Q: Which surface of the target does this binder cover? The target is a cold shock domain-containing protein from Actinocrinis, and the binder is a nanobody, numbered sequentially along its chain.
Target sequence: MSTTGTVKWFNGSKHYGFIAPDGGGRDVFVHRSALRHSGLAELQDGARVSFDLTQDAEHAFAANLVLLEAQADTKAPAETEAQAETGAHANV
Starting nanobody: EVQLVESGGGLVQAGESLRLSCAASGSVSEILYAGWYRQPPGKQREGVAAILLGTDIRYAESVKGRFAISKANAKNTVYLQMNSLRPEDTAVYYCKVIDSDDEYWGQGTQVTVSS

Predicted structure:
């Protein structure tokens, strides 16, 4: 089942974070293992994402996460700087 | 490489108890999630009990009050204490661990509860 949401935060050092699902409800745990199919190493806070929502024992997990937007547009320099100082590398 | 080894399964009578163990071998980084799943015959795998971020412990409604998950930090081992077992608890039980680097699954251990 595919679900959409907004990344609340992602800790790049520990490789996990939480997503606020669009339909409401509890935050969804996301680990970098859910990013692997999209070639992402981390997520930026506020990123729009699509994912498979799974639950086990009442914990909500994201799997097979995909960014909904092609690139963070705020980097006008996405092609100039090639740095991930905004806290996410979803720009590639 | 990290391997999860489940043990403690077997055949028991209804009303009895079993304690499952899941030991992580190899170079495991910080454990973020540890959980138990089961696949009953002819059914999809379902979550049973899990610990998220060390403190958020949750159980499937069908096992609340009968099963208890715990973790032995010094041994990177996760346990599932299963009390008051019922025939419907019959399943292959799997351990799942997520550390900072990756997600791992055990091979499964059979639990069979006869009436």
């Amino acid at each position: 089942m595919s679900t959409t949401g907004t990344v609340k935060w992602f800790n790049g050092s520990k490789h996990y974070g939480f997503i606020a699902p669009d339909g409401g409800g509890r935050d969804v745990f996301v680990h970098r293992s859910a990013l692997r199919h999209s070639g992402l190493a981390e997520l930026q806070d506020g990123a729009r994402v699509s994912f498979d929502l799974t639950q086990d024992a009442e914990h909500a997990f994201a799997a097979n996460l995909v960014l909904l937007e092609a690139q963070a547009d705020t980097k006008a320099p996405a092609e100039t700087e090639a740095q991930a100082e905004t806290g996410a590398h979803a720009n590639v | 490489e990290v391997q999860l080894v489940e043990s403690g399964g077997g055949l028991v009578q209804a009303g009895e108890s079993l304690r499952l163990s899941c030991a992580a071998s190899g170079s495991v980084s910080e454990i973020l999630y540890a959980g138990w799943y089961r696949q009953p015959p002819g059914k999809q795998r379902e979550g049973v009990a899990a610990i998220l971020l060390g403190t958020d412990i949750r159980y499937a409604e069908s096992v609340k009050g009968r099963f208890a998950i715990s973790k032995a930090n010094a041994k990177n081992t996760v346990y599932l204490q299963m009390n008051s077992l019922r025939p419907e608890d019959t399943a292959v039980y799997y351990c799942k661990v997520i550390d900072s680097d990756d997600e791992y699954w055990g091979q499964g251990t059979q639990v069979t509860v006869s009436s």

A: Mostly a strand-built face rich in aromatic side chains: the target's Tyr16, Phe18, Phe29, His31, His59 and Phe61. Charged residues surround it, with Lys14, Arg26 and Arg32 positive and Asp56 and Glu58 negative. Cold shock domains are well known for binding single-stranded nucleic acids. In the starting model, the nanobody's CDR1 and CDR2 lie over the aromatic patch, while CDR3 runs along His31 towards Arg32. These structures and every outcome below are computed, not measured, and only experiments could confirm them.

Q: The first trial changes two CDR1 residues, Glu30 to Leu and Tyr33 to Met. Does this pair compromise recognition of the target?

A: Yes, recognition is predicted to be compromised, and the starting design remains the incumbent. Binder Glu30 forms a salt bridge with target Lys14, and Tyr33 lies against Phe61. The variant's model is too uncertain to show what the new side chains touch. One plausible factor is that Met33 has no aromatic ring to offer Phe61.

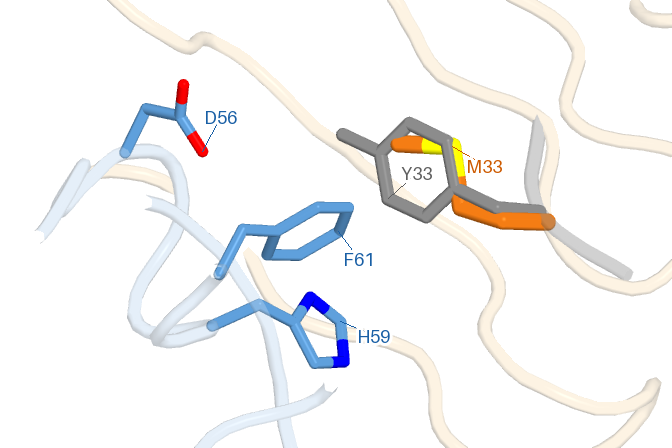
Tyr33 to Met, with the old side chain in gray, the new one in orange and target residues Asp56, His59 and Phe61 in blue. Each close-up shows one of several predicted models, with close polar atoms joined by dashes; the text counts only contacts that most of the models share.

Q: I wonder if you could help me understand the effect of Leu32 to Met with Tyr33 to Arg, again in CDR1, on how well the binder recognises the target.

A: Recognition is predicted to suffer, so the incumbent stays. Leu32 sits on target Tyr16 and Phe29; Met32 keeps Tyr16 but exchanges Phe29 for Lys14. Arg33 looks busy, with a salt bridge to target Asp56, a hydrogen bond to His59 and continued contact with Phe61. Those polar gains evidently don't make up for the change, perhaps because an aromatic ring suits this patch better than a charge.

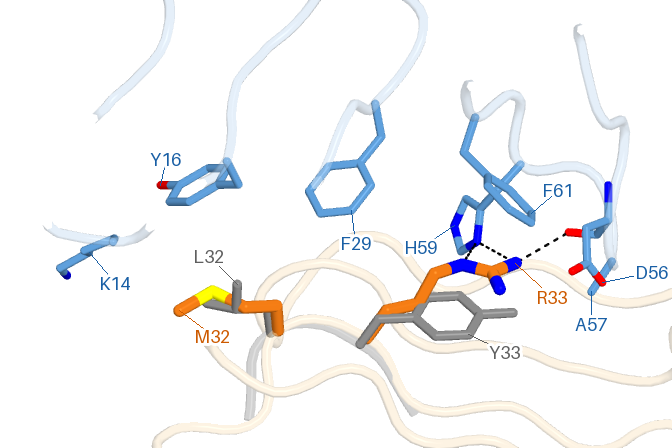
Leu32 to Met and Tyr33 to Arg, shown with target residues Lys14, Tyr16, Phe29, Asp56, His59 and Phe61.

Q: Next come two tryptophans, Glu30 to Trp in CDR1 and Arg58 to Trp in CDR2. Do they cost us anything in binding to the target?

A: Yes, binding is predicted to be lost, and the incumbent is unchanged. Binder Arg58 lies over target Glu58 and His59 and hydrogen-bonds to the backbone of Glu58, although it also sits near the like-charged Arg26. The new contacts can't be read reliably. Trp58 is neutral, so it probably gives up a favourable charge beside acidic Glu58.

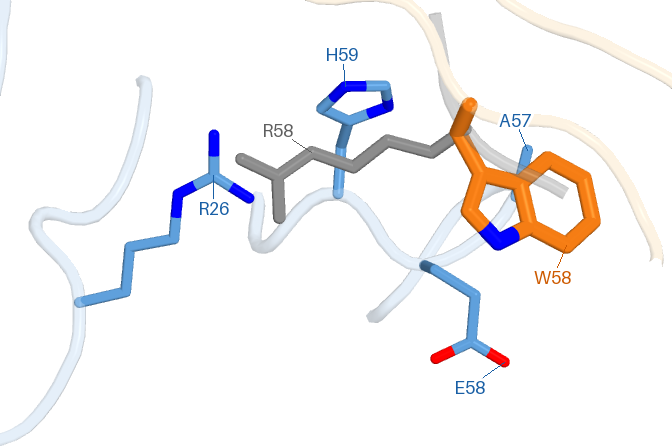
Arg58 to Trp, shown with target residues Arg26, Ala57, Glu58 and His59.

Q: Assess whether the variant with Asp56 to Gly in CDR2 and Asp102 to Gly in CDR3 is likely to gain or lose affinity for the target.

A: It is predicted to lose affinity, so the incumbent stands. Binder Asp56 hydrogen-bonds to target His59 through both its side chain and its backbone, and Asp102 forms a salt bridge with Arg36. The variant's interface is poorly defined, but glycine has no side chain with which to replace either side-chain contact.

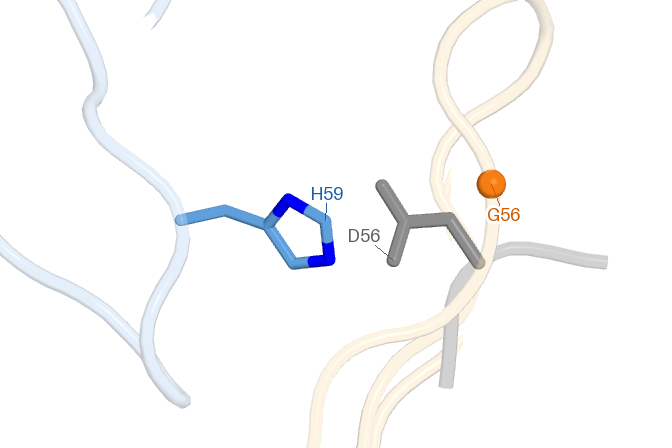
Asp56 to Gly, shown with target residue His59.

Q: Weaker or stronger: the binder with Tyr33 to Phe in CDR1 and Ser100 to Pro in CDR3?

A: Stronger, by prediction, and this pair becomes the new incumbent. Phe33 keeps target Phe61 and adds Phe29. Pro100 keeps the backbone hydrogen bond to His31 and gains contact with Lys14. There are losses as well: Leu52 and Arg58 move off His59, and Asp56 drops its backbone hydrogen bond there. Swapping Tyr33 for the less polar Phe may suit the aromatic patch, but the two substitutions can't be separated.

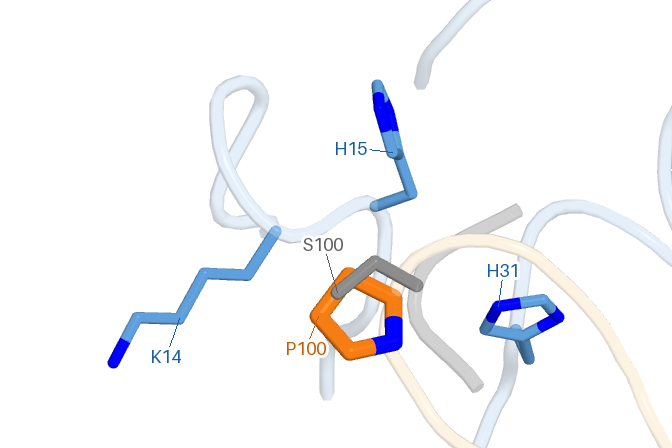
Ser100 to Pro, shown with target residues Lys14, His15 and His31.

Q: On that new incumbent, does Leu32 to Ile in CDR1 with Leu53 to Asp in CDR2 compromise recognition of the target?

A: No, recognition is predicted to improve, and the pair is carried forward. Ile32 keeps Leu32's contacts with target Tyr16 and Phe29. Asp53 still lies against Tyr16 and Phe18, and adds a hydrogen bond to Tyr16, a polar partner that leucine could not use. The whole binder also settles differently on the target, with Phe33 and Leu52 now reaching His59, so the gain can't be pinned on either substitution.

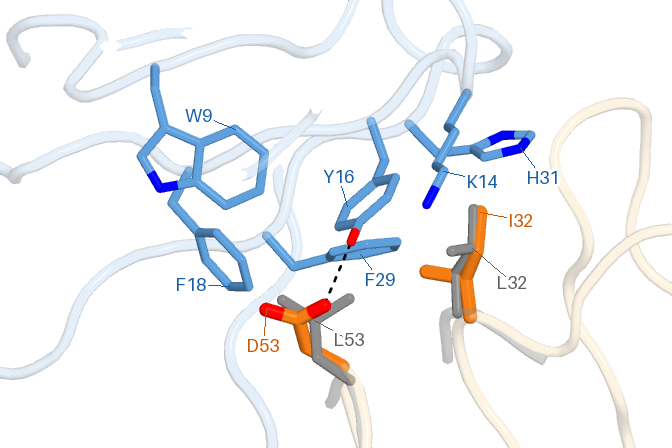
Leu32 to Ile and Leu53 to Asp, shown with target residues Lys14, Tyr16, Phe18 and Phe29.

Q: I wonder if you could help me understand the effect of Phe33 to Tyr in CDR1 with Leu52 to Arg in CDR2 on how well the binder recognises the target.

A: Recognition is predicted to suffer badly, and the incumbent stays. Leu52 nestles among target Phe18, Phe29 and His59, while Phe33 touches His59 and Phe61. The variant has no dependable model. A charged arginine is probably a poor fit for Leu52's largely aromatic surroundings; what restoring Tyr33 does by itself remains unknown.

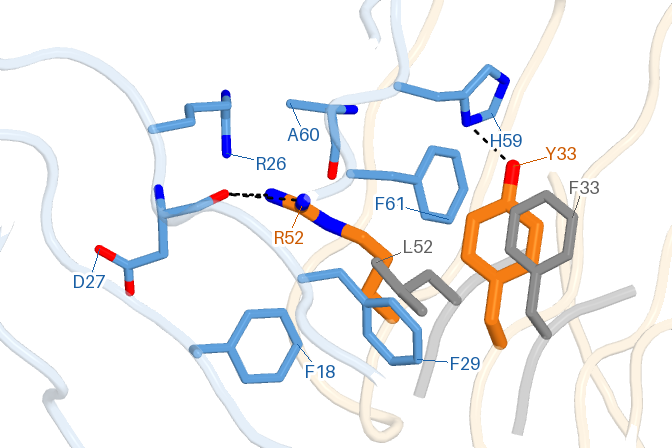
Phe33 to Tyr and Leu52 to Arg, shown with target residues Phe18, Phe29, His59 and Phe61.

Q: Does Ala50 to Arg in CDR2, together with Asp101 to Phe in CDR3, cost us anything in binding to the target?

A: Yes, a large loss is predicted, and the incumbent holds. Ala50 only grazes target Ala57 and His59, whereas Asp101 now forms a salt bridge with Arg32. The variant's own contacts are unclear, but Phe101 carries no charge to pair with Arg32, which likely contributes.

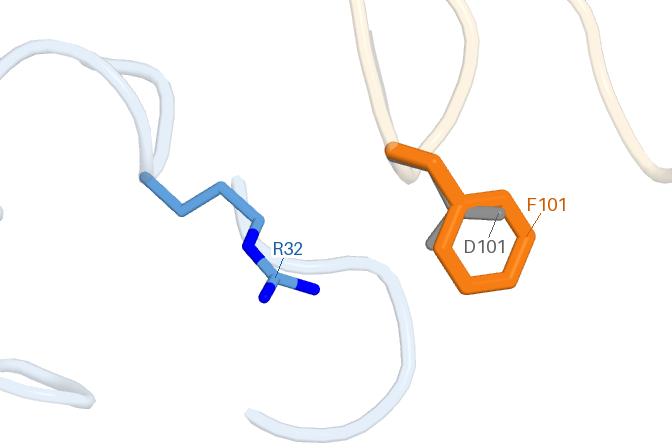
Asp101 to Phe, with the variant laid onto the earlier design's pose beside target residue Arg32.

Q: Assess whether the variant with Leu52 to Phe in CDR2 and Ile98 to Leu in CDR3 is likely to gain or lose affinity for the target.

A: It is predicted to lose a great deal of affinity, so the incumbent remains. Phe52 keeps target Phe29 and His59 and reaches Phe61, but leaves Phe18. Leu98 keeps His31 while trading Phe61 for Phe29. Elsewhere, Phe33 loses His59, Tyr37 in the framework loses Ala57, and Asp53 loses Phe18. Perhaps the larger Phe52 disturbs its neighbours, though either substitution could be responsible.

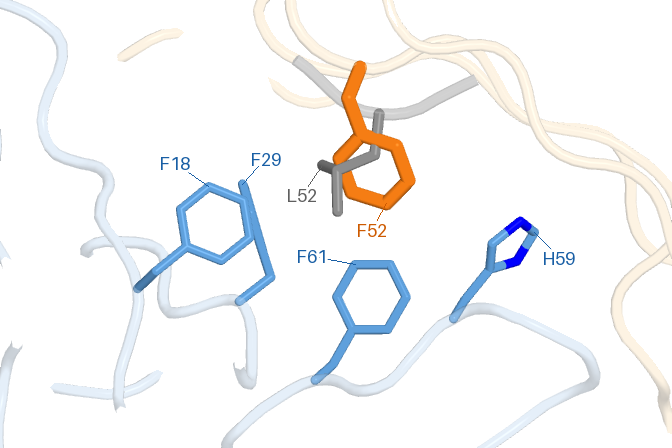
Leu52 to Phe, shown with target residues Phe18, Phe29, His59 and Phe61.

Q: Weaker or stronger: the binder with Tyr59 to Gln in CDR2 and Asp102 to Asn in CDR3?

A: Much weaker, by prediction, and the incumbent is kept. Locally little changes: residue 59 touches target Glu58 only lightly before and after, and residue 102 loses a faint contact with His31. Further away, Leu52 and the backbone of Asp56 both let go of His59, while Phe33 gains Phe29. These contacts don't explain so large a drop.

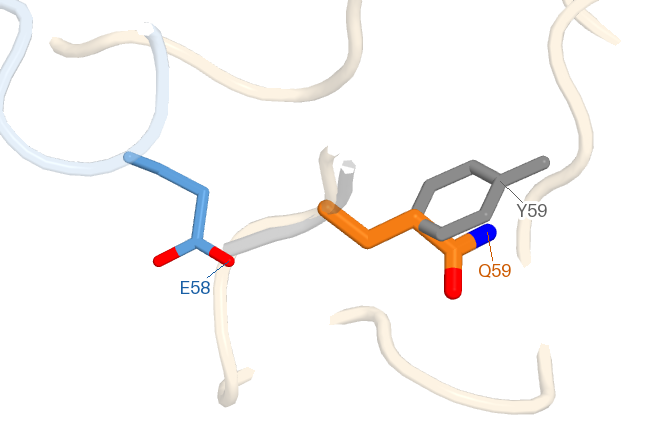
Tyr59 to Gln, with the old binder laid onto the new pose beside target residue Glu58.

Q: Does Ile98 to Asn with Asp101 to Leu, both in CDR3, compromise recognition of the target?

A: Yes, recognition is predicted to be severely compromised, and the incumbent stays. Ile98 rests on target His31 and Phe61, and Asp101 pairs with Arg32. The new side chains can't be placed with confidence. Leu101 cannot form the salt bridge, and polar Asn98 may be less at home against Phe61; their shares can't be divided.

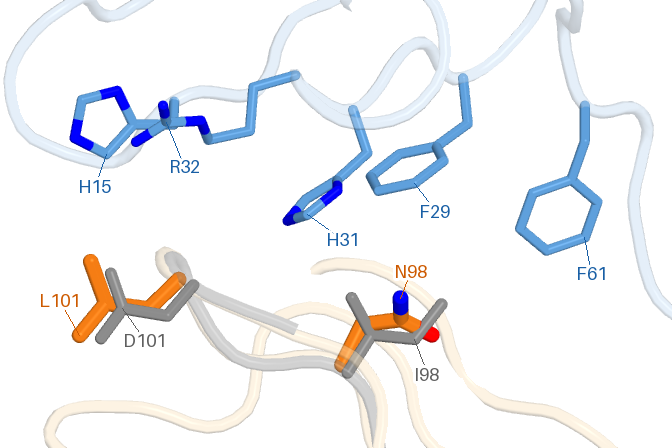
Ile98 to Asn and Asp101 to Leu, shown with target residues His31, Arg32 and Phe61.

Q: I wonder if you could help me understand the effect of Arg58 to Thr in CDR2 with Asp101 to Gln in CDR3 on how well the binder recognises the target.

A: Recognition is predicted to suffer heavily, leaving the incumbent in place. Thr58 does find partners: it hydrogen-bonds to target His59 and to the backbone of Ala57, and still touches Glu58. Gln101, however, only brushes His31, Arg32 and Arg36, without the salt bridge. Both substitutions remove a charge facing an oppositely charged target residue, which may outweigh the new hydrogen bonds.

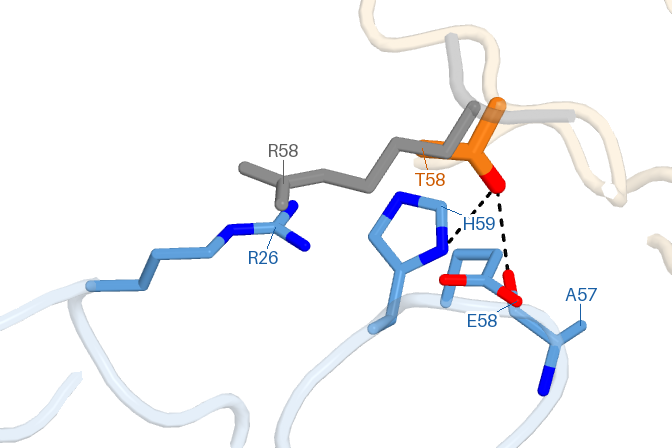
Arg58 to Thr, shown with target residues Arg26, Ala57, Glu58 and His59.

Q: Do Ala50 to Asn in CDR2 and Lys96 to Asn in CDR3 cost us anything in binding to the target?

A: Yes, a large loss is predicted, and the incumbent is unchanged. Lys96 forms a salt bridge with target Asp56, which a neutral asparagine cannot do. Ala50 makes only light contact with Ala57 and His59, so the effect of a bigger, polar side chain there is harder to judge. The variant's modelled interface is too uncertain to settle it.

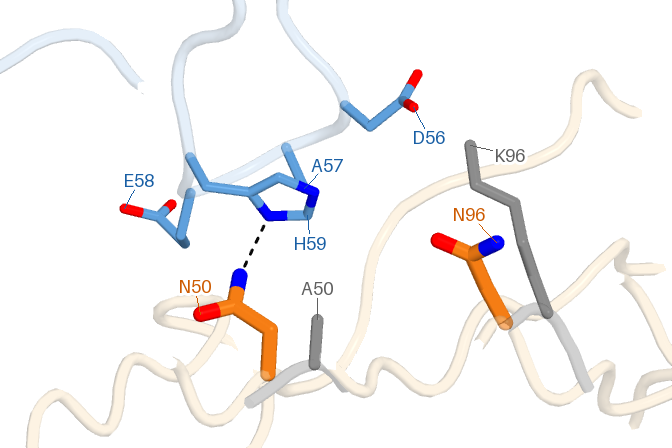
Ala50 to Asn and Lys96 to Asn, shown with target residues Asp56, Ala57 and His59.

Q: Assess whether the variant with Phe33 to Leu in CDR1 and Pro100 to Leu in CDR3 is likely to gain or lose affinity for the target.

A: It is predicted to lose affinity, so the incumbent stays. Leu33 keeps target Phe61 but loses His59. Leu100 keeps Lys14 and the backbone hydrogen bond to His31, and adds one to His15. Asp53 even gains a salt bridge with Lys14, though Leu52 leaves His59. The missing aromatic ring at position 33 is a reasonable suspect, not a proven one.

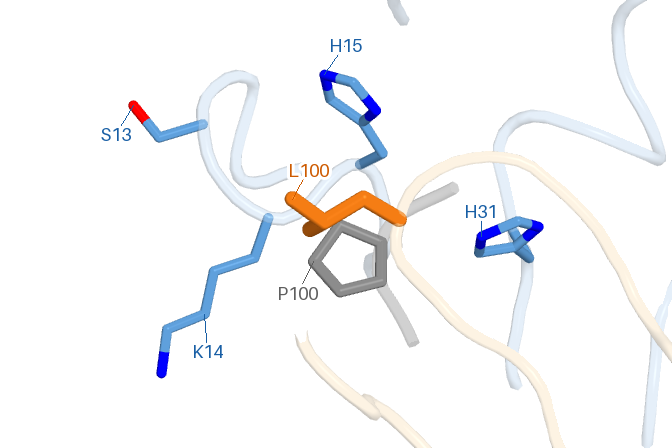
Pro100 to Leu, shown with target residues Lys14, His15 and His31.

Q: Weaker or stronger: the binder with Phe33 to Lys in CDR1 and Arg58 to Tyr in CDR2?

A: Much weaker, by prediction, and the incumbent holds. Phe33 loses its ring to a charged chain beside target His59 and Phe61, while Arg58 loses its positive charge beside Glu58. Either change could hurt, and the uncertain model doesn't tell them apart.

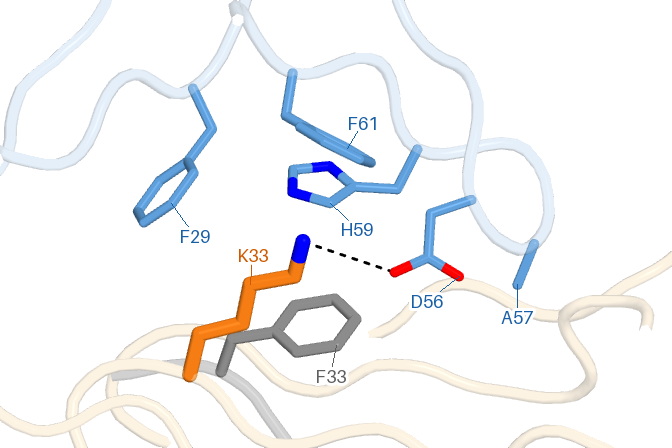
Phe33 to Lys, shown with target residues Phe29, His59 and Phe61.

Q: Does Glu30 to Ile in CDR1, with Asp56 to Asn in CDR2, compromise recognition of the target?

A: No, recognition is predicted to improve, and this variant becomes the incumbent. Ile30 gives up the salt bridge with target Lys14 but still lies against it. Asn56 loses the backbone hydrogen bond to His59, yet its side chain now rests on that residue. On paper, the contacts lost look at least as valuable as those kept, so they don't explain the gain.

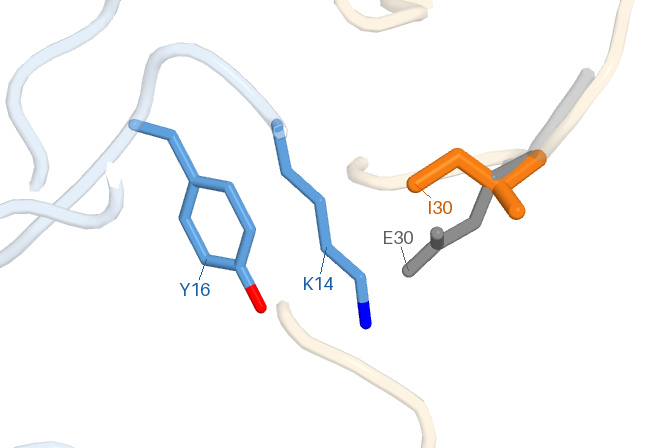
Glu30 to Ile, shown with target residues Lys14 and Tyr16.

Q: Which design is the best overall, then?

A: That last incumbent, which carries Glu30 to Ile, Leu32 to Ile, Tyr33 to Phe, Leu53 to Asp, Asp56 to Asn and Ser100 to Pro. It is predicted to be far better than the start, though its modelled interface is only moderately confident.
Final nanobody: EVQLVESGGGLVQAGESLRLSCAASGSVSIIIFAGWYRQPPGKQREGVAAILDGTNIRYAESVKGRFAISKANAKNTVYLQMNSLRPEDTAVYYCKVIDPDDEYWGQGTQVTVSS

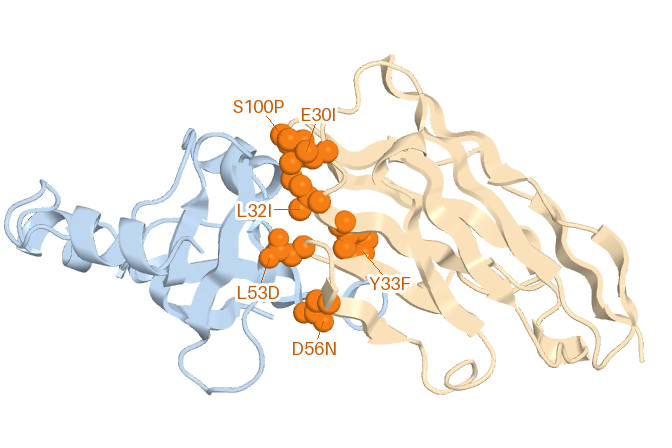
The whole final complex, with the target in pale blue, the binder in pale orange and the side chains that differ from the start as orange spheres.

Q: What does this target want from a binder?

A: The predictions favor greasy and aromatic side chains over the aromatic patch, ringed by well-matched charges. Position 33 favors an aromatic residue: Met, Arg, Leu and Lys all appear in losing pairs. Leu52 and Ile98 suit their pockets of contact, and even Phe52 and Leu98 fare badly together. Ile32 works over target Tyr16 and Phe29, and Asp53 can hydrogen-bond to Tyr16.

Around the edge, keep Asp101 facing target Arg32, Lys96 facing Asp56 and Arg58 beside Glu58. Every neutral replacement tried at these three positions sits in a losing pair. Position 50 is best left small, since both larger polar replacements accompany large losses. Pro100 is favored over Ser and Leu in the pairs tried, and position 56 accepts Asn but not, it seems, Gly.

Position 30 is less clear: Ile appears in a winning pair, Leu and Trp in losing ones. That doubt extends to every position, because substitutions always came in twos and none was tested alone. What to avoid is clearer: charge placed in the aromatic patch, and loss of the charges that face opposite ones on the target.